The target is an HMA domain-containing protein from Acereae.

Target sequence: MKQKIVIKVQVRCNKCRPKAMKIAAGEDGVISIAWEGVDKDRVVVIGDGVDAATLTINLSKKLGCAHLLLVEEVKEKNEEKKKEKKEEQKNPVVVYDVGCTSPCNIM

Starting binder sequence: KKDKKKKKFKKLIKKFEKLAKKLIKKIKKKNPEKAENVEKIYEQLLEDVKENEKDDDAEELVEDAMEVVKILAKKN

Structure prediction before any mutation:
């Protein structure tokens, strides 16, 4: 079963994206990678059996800051539109609202 | 004084472009959707590494980009 994993990373410079993609590509089960967001700071990974927690940790170790935003199962088929409203979801981002607070220089 | 570094960087960029185009063409024969995804990734990586041409790490970043494309081409 395929998963979609979205991780927000701190992109301070153009070096961050190639390094993040190398980490993501090296994880087991990753099939494809994309960047999303206005600032292209969200890496979207499609994979089968990917360990989202480990991927997030590895990205954080390399980039200094990573937050797991979303893990969901990818479905191919279009459901009928039973829900006629799309604006009802209002929660900002789900899980973690802490930015990059840990100093990276200890490592 | 930076001529040697700039020349080496351009050579690596050409190598990266050749590698990516070869792999994308190969993938497109089997799986056009995957090829399109890898091509988008290649374009993003190319832009990112070119913007870091003057950085001490510029060559390392090109090598990282090549590795990403190689890995993705193998994954299926």
């Amino acid at each position: 079963m395929k998963q979609k994993i979205v991780i927000k990373v701190q992109v301070r410079c153009n070096k961050c994206r190639p390094k993040a993609m190398k980490i993501a590509a090296g994880e087991d089960g990753v099939i494809s990678i994309a960047w999303e967001g206005v600032d292209k700071d969200r890496v979207v990974v499609i994979g089968d059996g990917v360990d989202a927690a480990t991927l997030t940790i590895n990205l954080s170790k390399k980039l200094g800051c990573a937050h797991l935003l979303l893990v969901e199962e990818v479905k191919e088929k279009n459901e009928e539109k039973k829900k006629e409203k799309k604006e009802e979801q209002k929660n900002p981002v789900v899980v973690y609202d802490v930015g990059c607070t840990s100093p990276c220089n200890i490592m | 004084k930076k001529d040697k570094k700039k020349k080496k960087f351009k050579k690596l960029i050409k190598k990266f472009e050749k590698l990516a185009k070869k792999l994308i063409k190969k993938i497109k024969k089997k799986n056009p959707e995957k090829a399109e995804n890898v091509e988008k990734i290649y374009e993003q990586l190319l832009e990112d590494v070119k913007e870091n041409e003057k950085d001490d790490d510029a060559e390392e970043l090109v090598e990282d980009a090549m590795e990403v494309v190689k890995i993705l081409a193998k994954k299926n």

All structures and outcomes described here are computed predictions, and none has been checked by experiment.

The first variant gives the binder glutamate in place of Asn37, proline in place of Gln44 and glutamate in place of Asp57. Asn37 grazes the target's Ser32 and Ile33, Gln44 grazes its Arg17, Trp35 and Lys40, and Asp57 forms a salt bridge with its Lys15. The swaps are predicted to be tolerated, and the starting design remains the baseline. Glu57 pairs with target Lys19 instead, perhaps an even trade. Glu37 still brushes Ser32, Pro44 has no lasting contact, and binder Lys75 loses its hydrogen bonds to the target backbone.

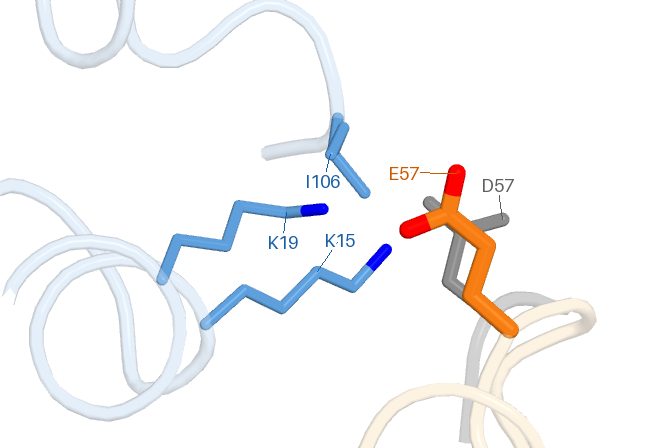
Glutamate in place of binder Asp57 near target Lys15 and Lys19, with the old side chain gray, the new one orange and target residues blue. Here and below, any dashes link polar atoms that lie close in one sampled model; the text goes by what most predictions agree on, which may be fewer bonds.

Next, the binder takes tyrosine in place of Glu43, leucine in place of Lys50 and isoleucine in place of Leu61. Only Leu61, in the third helix, touches the target, at Lys15 and Lys19. This variant is predicted to be advantageous and becomes the baseline. Ile61 rests against target Asn14 and Lys15, while Tyr43 and Leu50 make no contact. Binder Gln44 gains hydrogen bonds to the backbone of target Ile33 and Trp35, and Asp48 leaves target Pro18. The second helix may sit better, though no single swap can be credited.

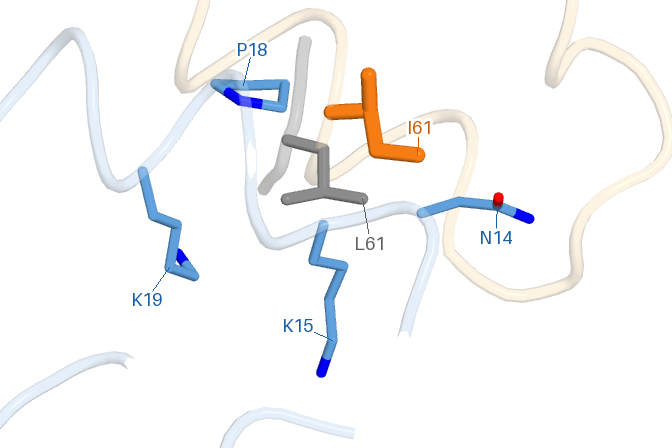
Isoleucine in place of binder Leu61, with target Asn14, Lys15, Pro18 and Lys19.

Proline in place of both Glu47 and Ile61 comes with phenylalanine in place of Leu72. Binder Glu47 pairs with target Lys40, Ile61 meets Asn14 and Lys15, and Leu72 meets Ala25. No clear change is predicted, so the baseline stands. Phe72 extends to target Val30, Ile31 and Ile33, Pro61 touches Lys15 and Pro18, and the Lys40 salt bridge disappears. The wider packing may offset that loss and the strain prolines usually bring to helices.

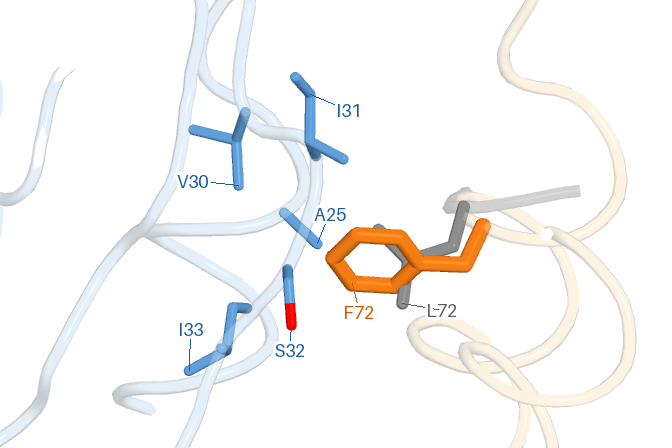
Phenylalanine in place of binder Leu72, with target Ala25 and Val30 through Ile33.

A single swap puts methionine in place of Asp48, a residue of the binder's second helix that now only skims target Arg17. The prediction is advantageous, and the baseline adopts it. Met48 packs against target Arg17, Pro18, Met21 and Trp35. A long, flexible, nonpolar side chain probably suits this largely hydrophobic patch better than a short acid, which is costly to strip of water.

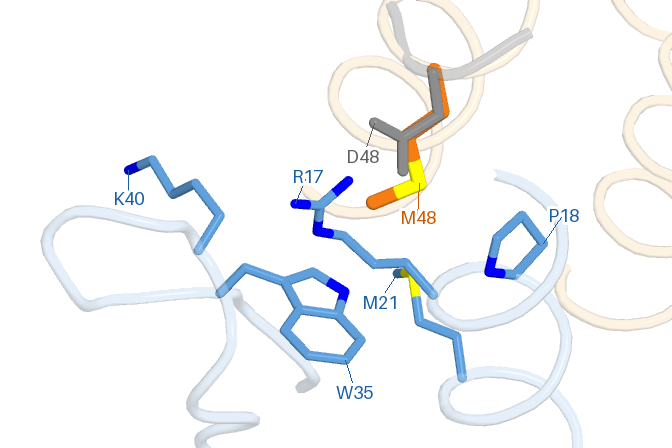
Methionine in place of binder Asp48, with target Arg17, Pro18, Met21 and Trp35.

The following variant has alanine in place of binder Leu46, which makes no lasting contact with the target. It is predicted to be tolerated but is not carried forward. Ala46 is likewise out of contact, which likely explains the indifference.

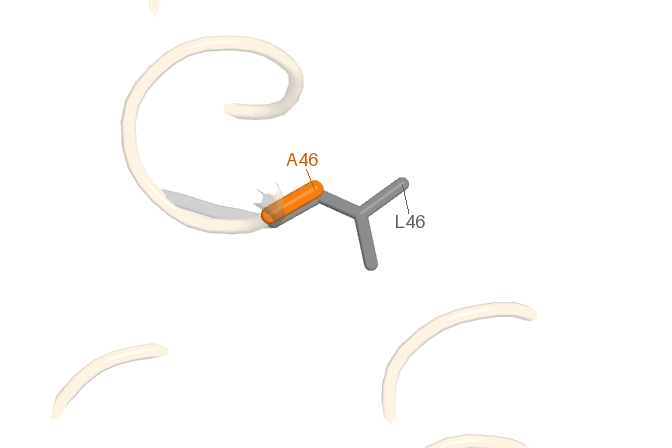
Alanine in place of binder Leu46, with no target residue near enough to draw.

The binder then receives serine in place of Lys1, arginine in place of Glu36 and valine in place of Asp55. Lys1 and Glu36 lie off the interface, while Asp55, in a loop, hydrogen-bonds to target Asn14. Together the swaps are predicted to be advantageous, and all enter the baseline. Ser1 and Arg36 make no contact and Val55 only brushes Asn14, so the contacts do not explain the gain.

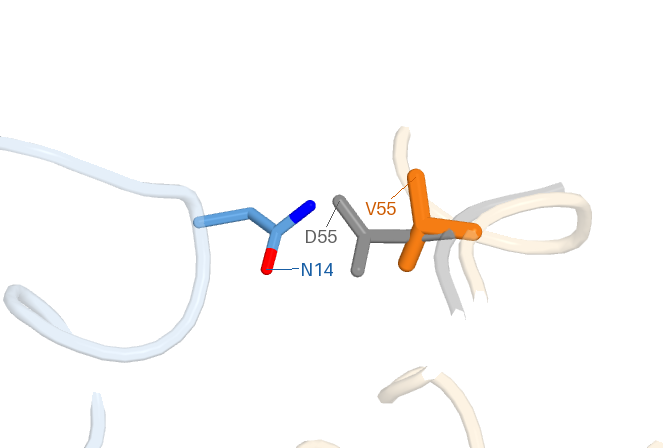
Valine in place of binder Asp55, beside target Asn14.

Aspartate in place of Glu67 shortens a binder side chain that leans on target Lys22. The modelled effect is neutral, leaving the baseline alone. Asp67 keeps the contact and adds a salt bridge, which may be worth little because water competes for surface charges.

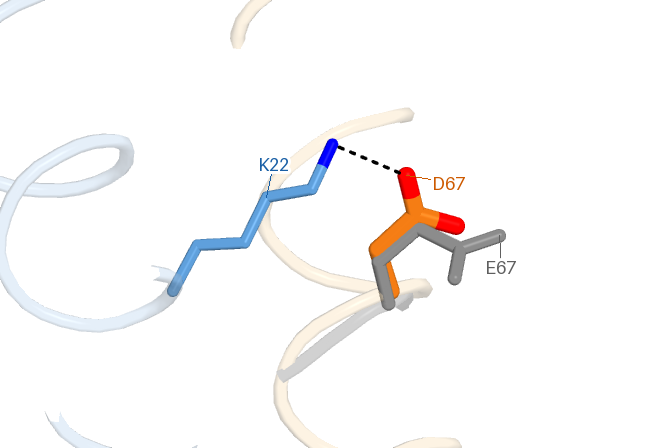
Aspartate in place of binder Glu67, beside target Lys22.

Another variant combines serine in place of Asn31, phenylalanine in place of Ile41 and glutamate in place of Val55. Binder Asn31 has no target partner, Ile41 lies on the target strand at Ser32 and Ile33, and Val55 grazes Asn14. The set is predicted to be severely damaging and is dropped. Ser31 stays out of contact, Glu55 hydrogen-bonds to Asn14, and Phe41 meets Met21 and Ile33. Binder Gln44 loses its bond to the Ile33 backbone, and Met48 leaves Trp35. The bulky ring may lever the helix off the strand, although it is not tested alone.

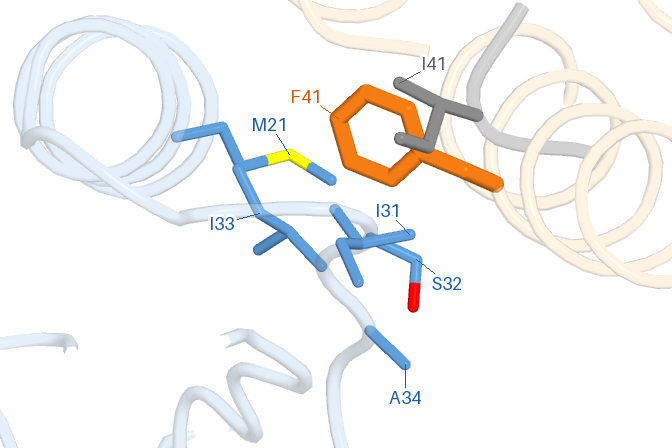
Phenylalanine in place of binder Ile41, with target Met21 and Ile31 through Ala34.

Threonine in place of binder Val68 adds a hydroxyl to a position touching target Met21 and Lys22. This swap is predicted to be tolerated, and the baseline keeps valine. Thr68 retains both partners and hydrogen-bonds to the Lys22 backbone. Its valine-like shape probably preserves the fit.

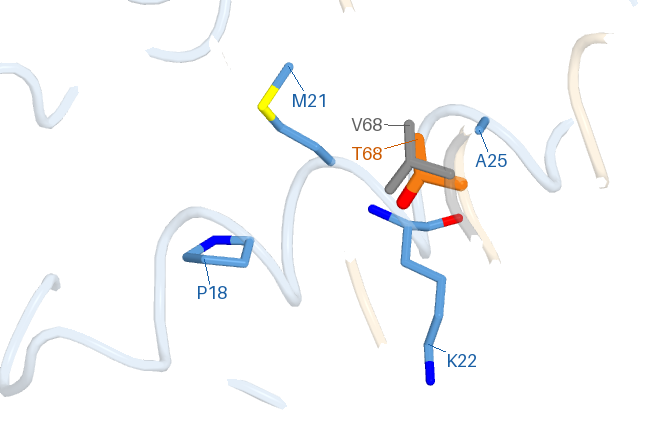
Threonine in place of binder Val68, with target Pro18, Met21, Lys22 and Ala25.

Now come histidine in place of Val55, glutamine in place of Asp57 and tryptophan in place of Asp64. In the baseline, Val55 brushes target Asn14, Asp57 touches Lys15, and Asp64 forms salt bridges with Lys19 and Lys22. The predicted effect is severely damaging, and the variant is discarded. The model cannot place this binder reliably, so its contacts are unknown. Tryptophan may crowd the target helix, and removing two acids near lysines could add to the harm.

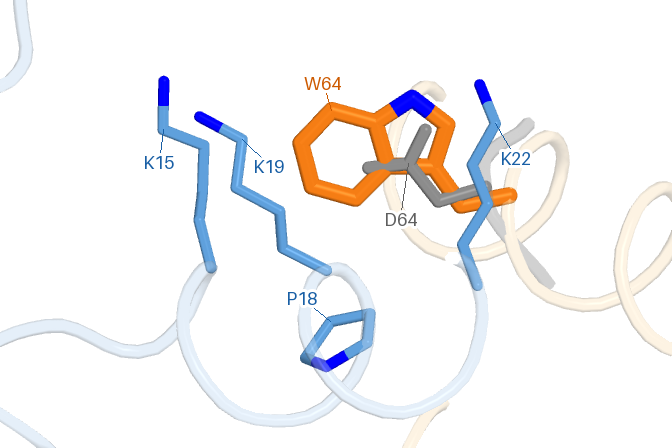
Tryptophan in place of binder Asp64, with target Lys15, Pro18, Lys19 and Lys22.

Arginine in place of the binder's own Lys22, which is off the interface, accompanies isoleucine in place of Asp64 and aspartate in place of Glu67. Asp64 pairs with target Lys19 and Lys22, and Glu67 touches the latter. The combination is predicted to be tolerated, with no change of baseline. Binder Arg22 makes no contact, Ile64 packs against Pro18 and both lysines, and Asp67 pairs with target Lys22. Nonpolar packing and the new ion pair plausibly compensate for the lost salt bridges.

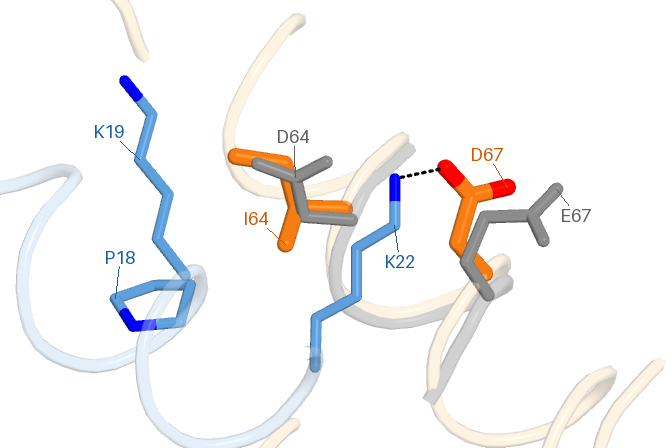
Isoleucine in place of binder Asp64 and aspartate in place of Glu67, with target Pro18, Lys19 and Lys22.

Isoleucine in place of Asp64 returns with glutamate in place of Val55 and threonine in place of Val68. The outgoing binder residues touch, respectively, target Lys19 and Lys22, Asn14, and Met21 and Lys22. Again the prediction is neutral and the baseline holds. Ile64 packs as before, Glu55 rests on Asn14, Thr68 keeps only Lys22, and binder Glu67 takes up a salt bridge with that lysine. Since Glu55 is accommodated here, Phe41 looks the likelier cause of the earlier damage.

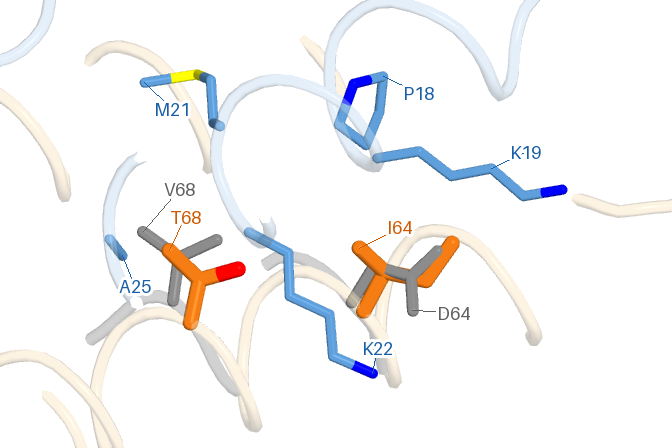
Isoleucine in place of binder Asp64 and threonine in place of Val68, with target Pro18, Lys19, Met21 and Lys22.

An aromatic variant has phenylalanine in place of Gln44, tyrosine in place of Leu45 and tryptophan in place of Glu60. Binder Gln44 hydrogen-bonds to the target's Ile33 backbone and touches Ala34, Leu45 meets Met21, and Glu60 pairs with Lys15 and Lys19. Heavy damage is predicted, so none is kept. Phe44 reaches Met21 and Trp35, Tyr45 contacts Pro18 and Met21, and Trp60 lies on Lys15. Binder Met48 loses Met21 and Trp35, suggesting that the rings displace it while also sacrificing the backbone bond and salt bridges.

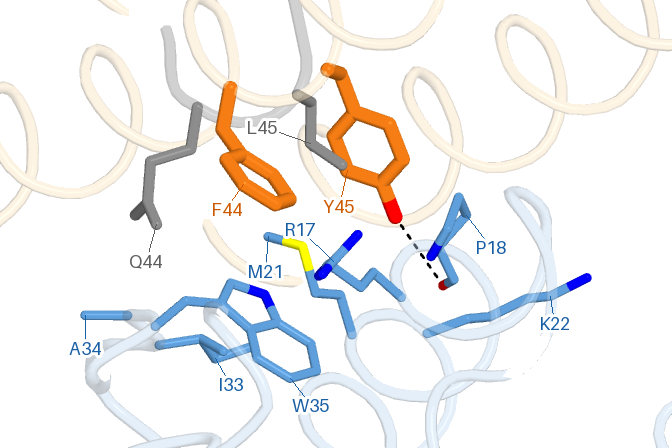
Phenylalanine in place of binder Gln44 and tyrosine in place of Leu45, with target Pro18, Met21, Ile33 and Trp35.

Tyrosine in place of Glu33 is joined by alanine in place of Asp64 and serine in place of Glu67. Binder Glu33 sits near the like-charged target Glu76, Asp64 pairs with target Lys19 and Lys22, and Glu67 touches that Lys22. The variant is predicted to be damaging and is set aside. Tyr33 hydrogen-bonds to target Lys2, Ser67 still touches Lys22, and Ala64 merely grazes Pro18. Unlike the Ile64 variants, this one offers little packing and no acid at 67 to replace the salt bridges, which may explain the decline.

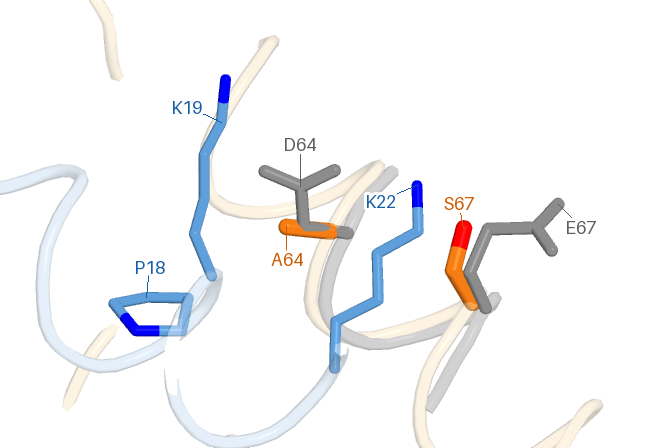
Alanine in place of binder Asp64 and serine in place of Glu67, with target Pro18, Lys19 and Lys22.

Histidine in place of Asp57 alters a binder loop residue resting on target Lys15. It is predicted to be tolerated, and the baseline is unchanged. His57 keeps that contact, so a negative charge seems dispensable here.

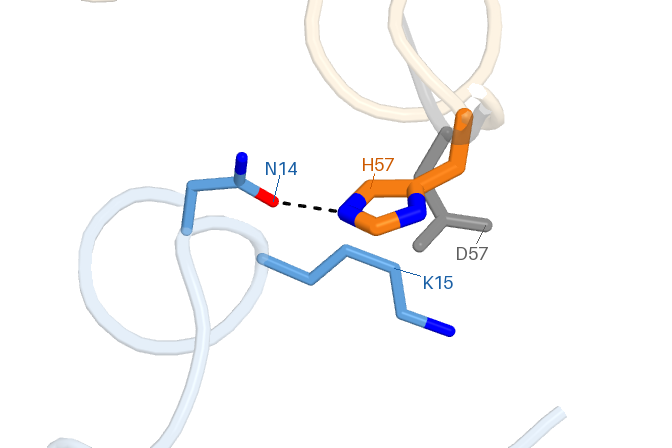
Histidine in place of binder Asp57, with target Asn14 and Lys15.

Along the binder's third helix, a variant puts glutamate in place of Val68, threonine in place of Ile71 and asparagine in place of Leu72. Val68 covers target Met21 and Lys22, and the other two cover Ala25. The swaps are predicted to be severely damaging and are not adopted. No dependable arrangement of the complex emerges. Polar groups throughout this hydrophobic stretch probably prefer water to the target surface.

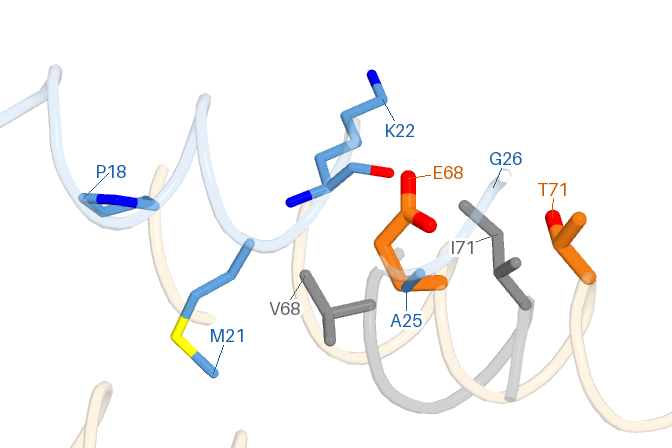
Glutamate in place of binder Val68 and threonine in place of Ile71, with target Met21, Lys22 and Ala25.

The best design is therefore the baseline carrying Ser1, Arg36, Tyr43, Met48, Leu50, Val55 and Ile61. It is predicted to be far better than the start, with a confidently modelled interface.

Final binder sequence: SKDKKKKKFKKLIKKFEKLAKKLIKKIKKKNPEKARNVEKIYYQLLEMVLENEKVDDAEEIVEDAMEVVKILAKKN

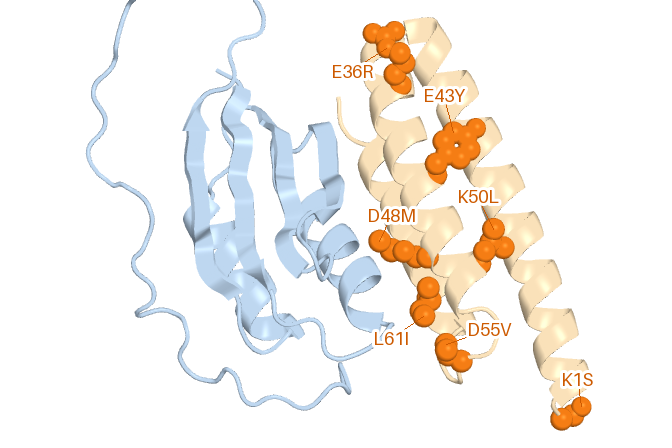
The final complex, with the target pale blue, the binder pale orange and side chains that differ from the start as orange spheres.

Against this target, the predictions favor a nonpolar center with polar and charged edges. The clearest lesson is methionine at binder position 48, covering target Arg17, Pro18, Met21 and Trp35. Around it, they favor aliphatic side chains at 41 and 45, with Gln44 bonding to the target strand. On the binder's third helix, Ile61 lies against target Asn14 and Lys15, Val68 (or threonine) against Met21 and Lys22, and hydrophobic residues at 71 and 72 against Ala25, while Lys75 bonds to the nearby backbone. Acids at 60 and 64 suit the target's Lys15, Lys19 and Lys22, although isoleucine can serve at 64 when 67 is acidic. Judging from combined swaps, the predictions disfavor aromatic rings at 41, 44, 45, 60 and 64, small neutral residues at both 64 and 67, and polar residues across 68, 71 and 72.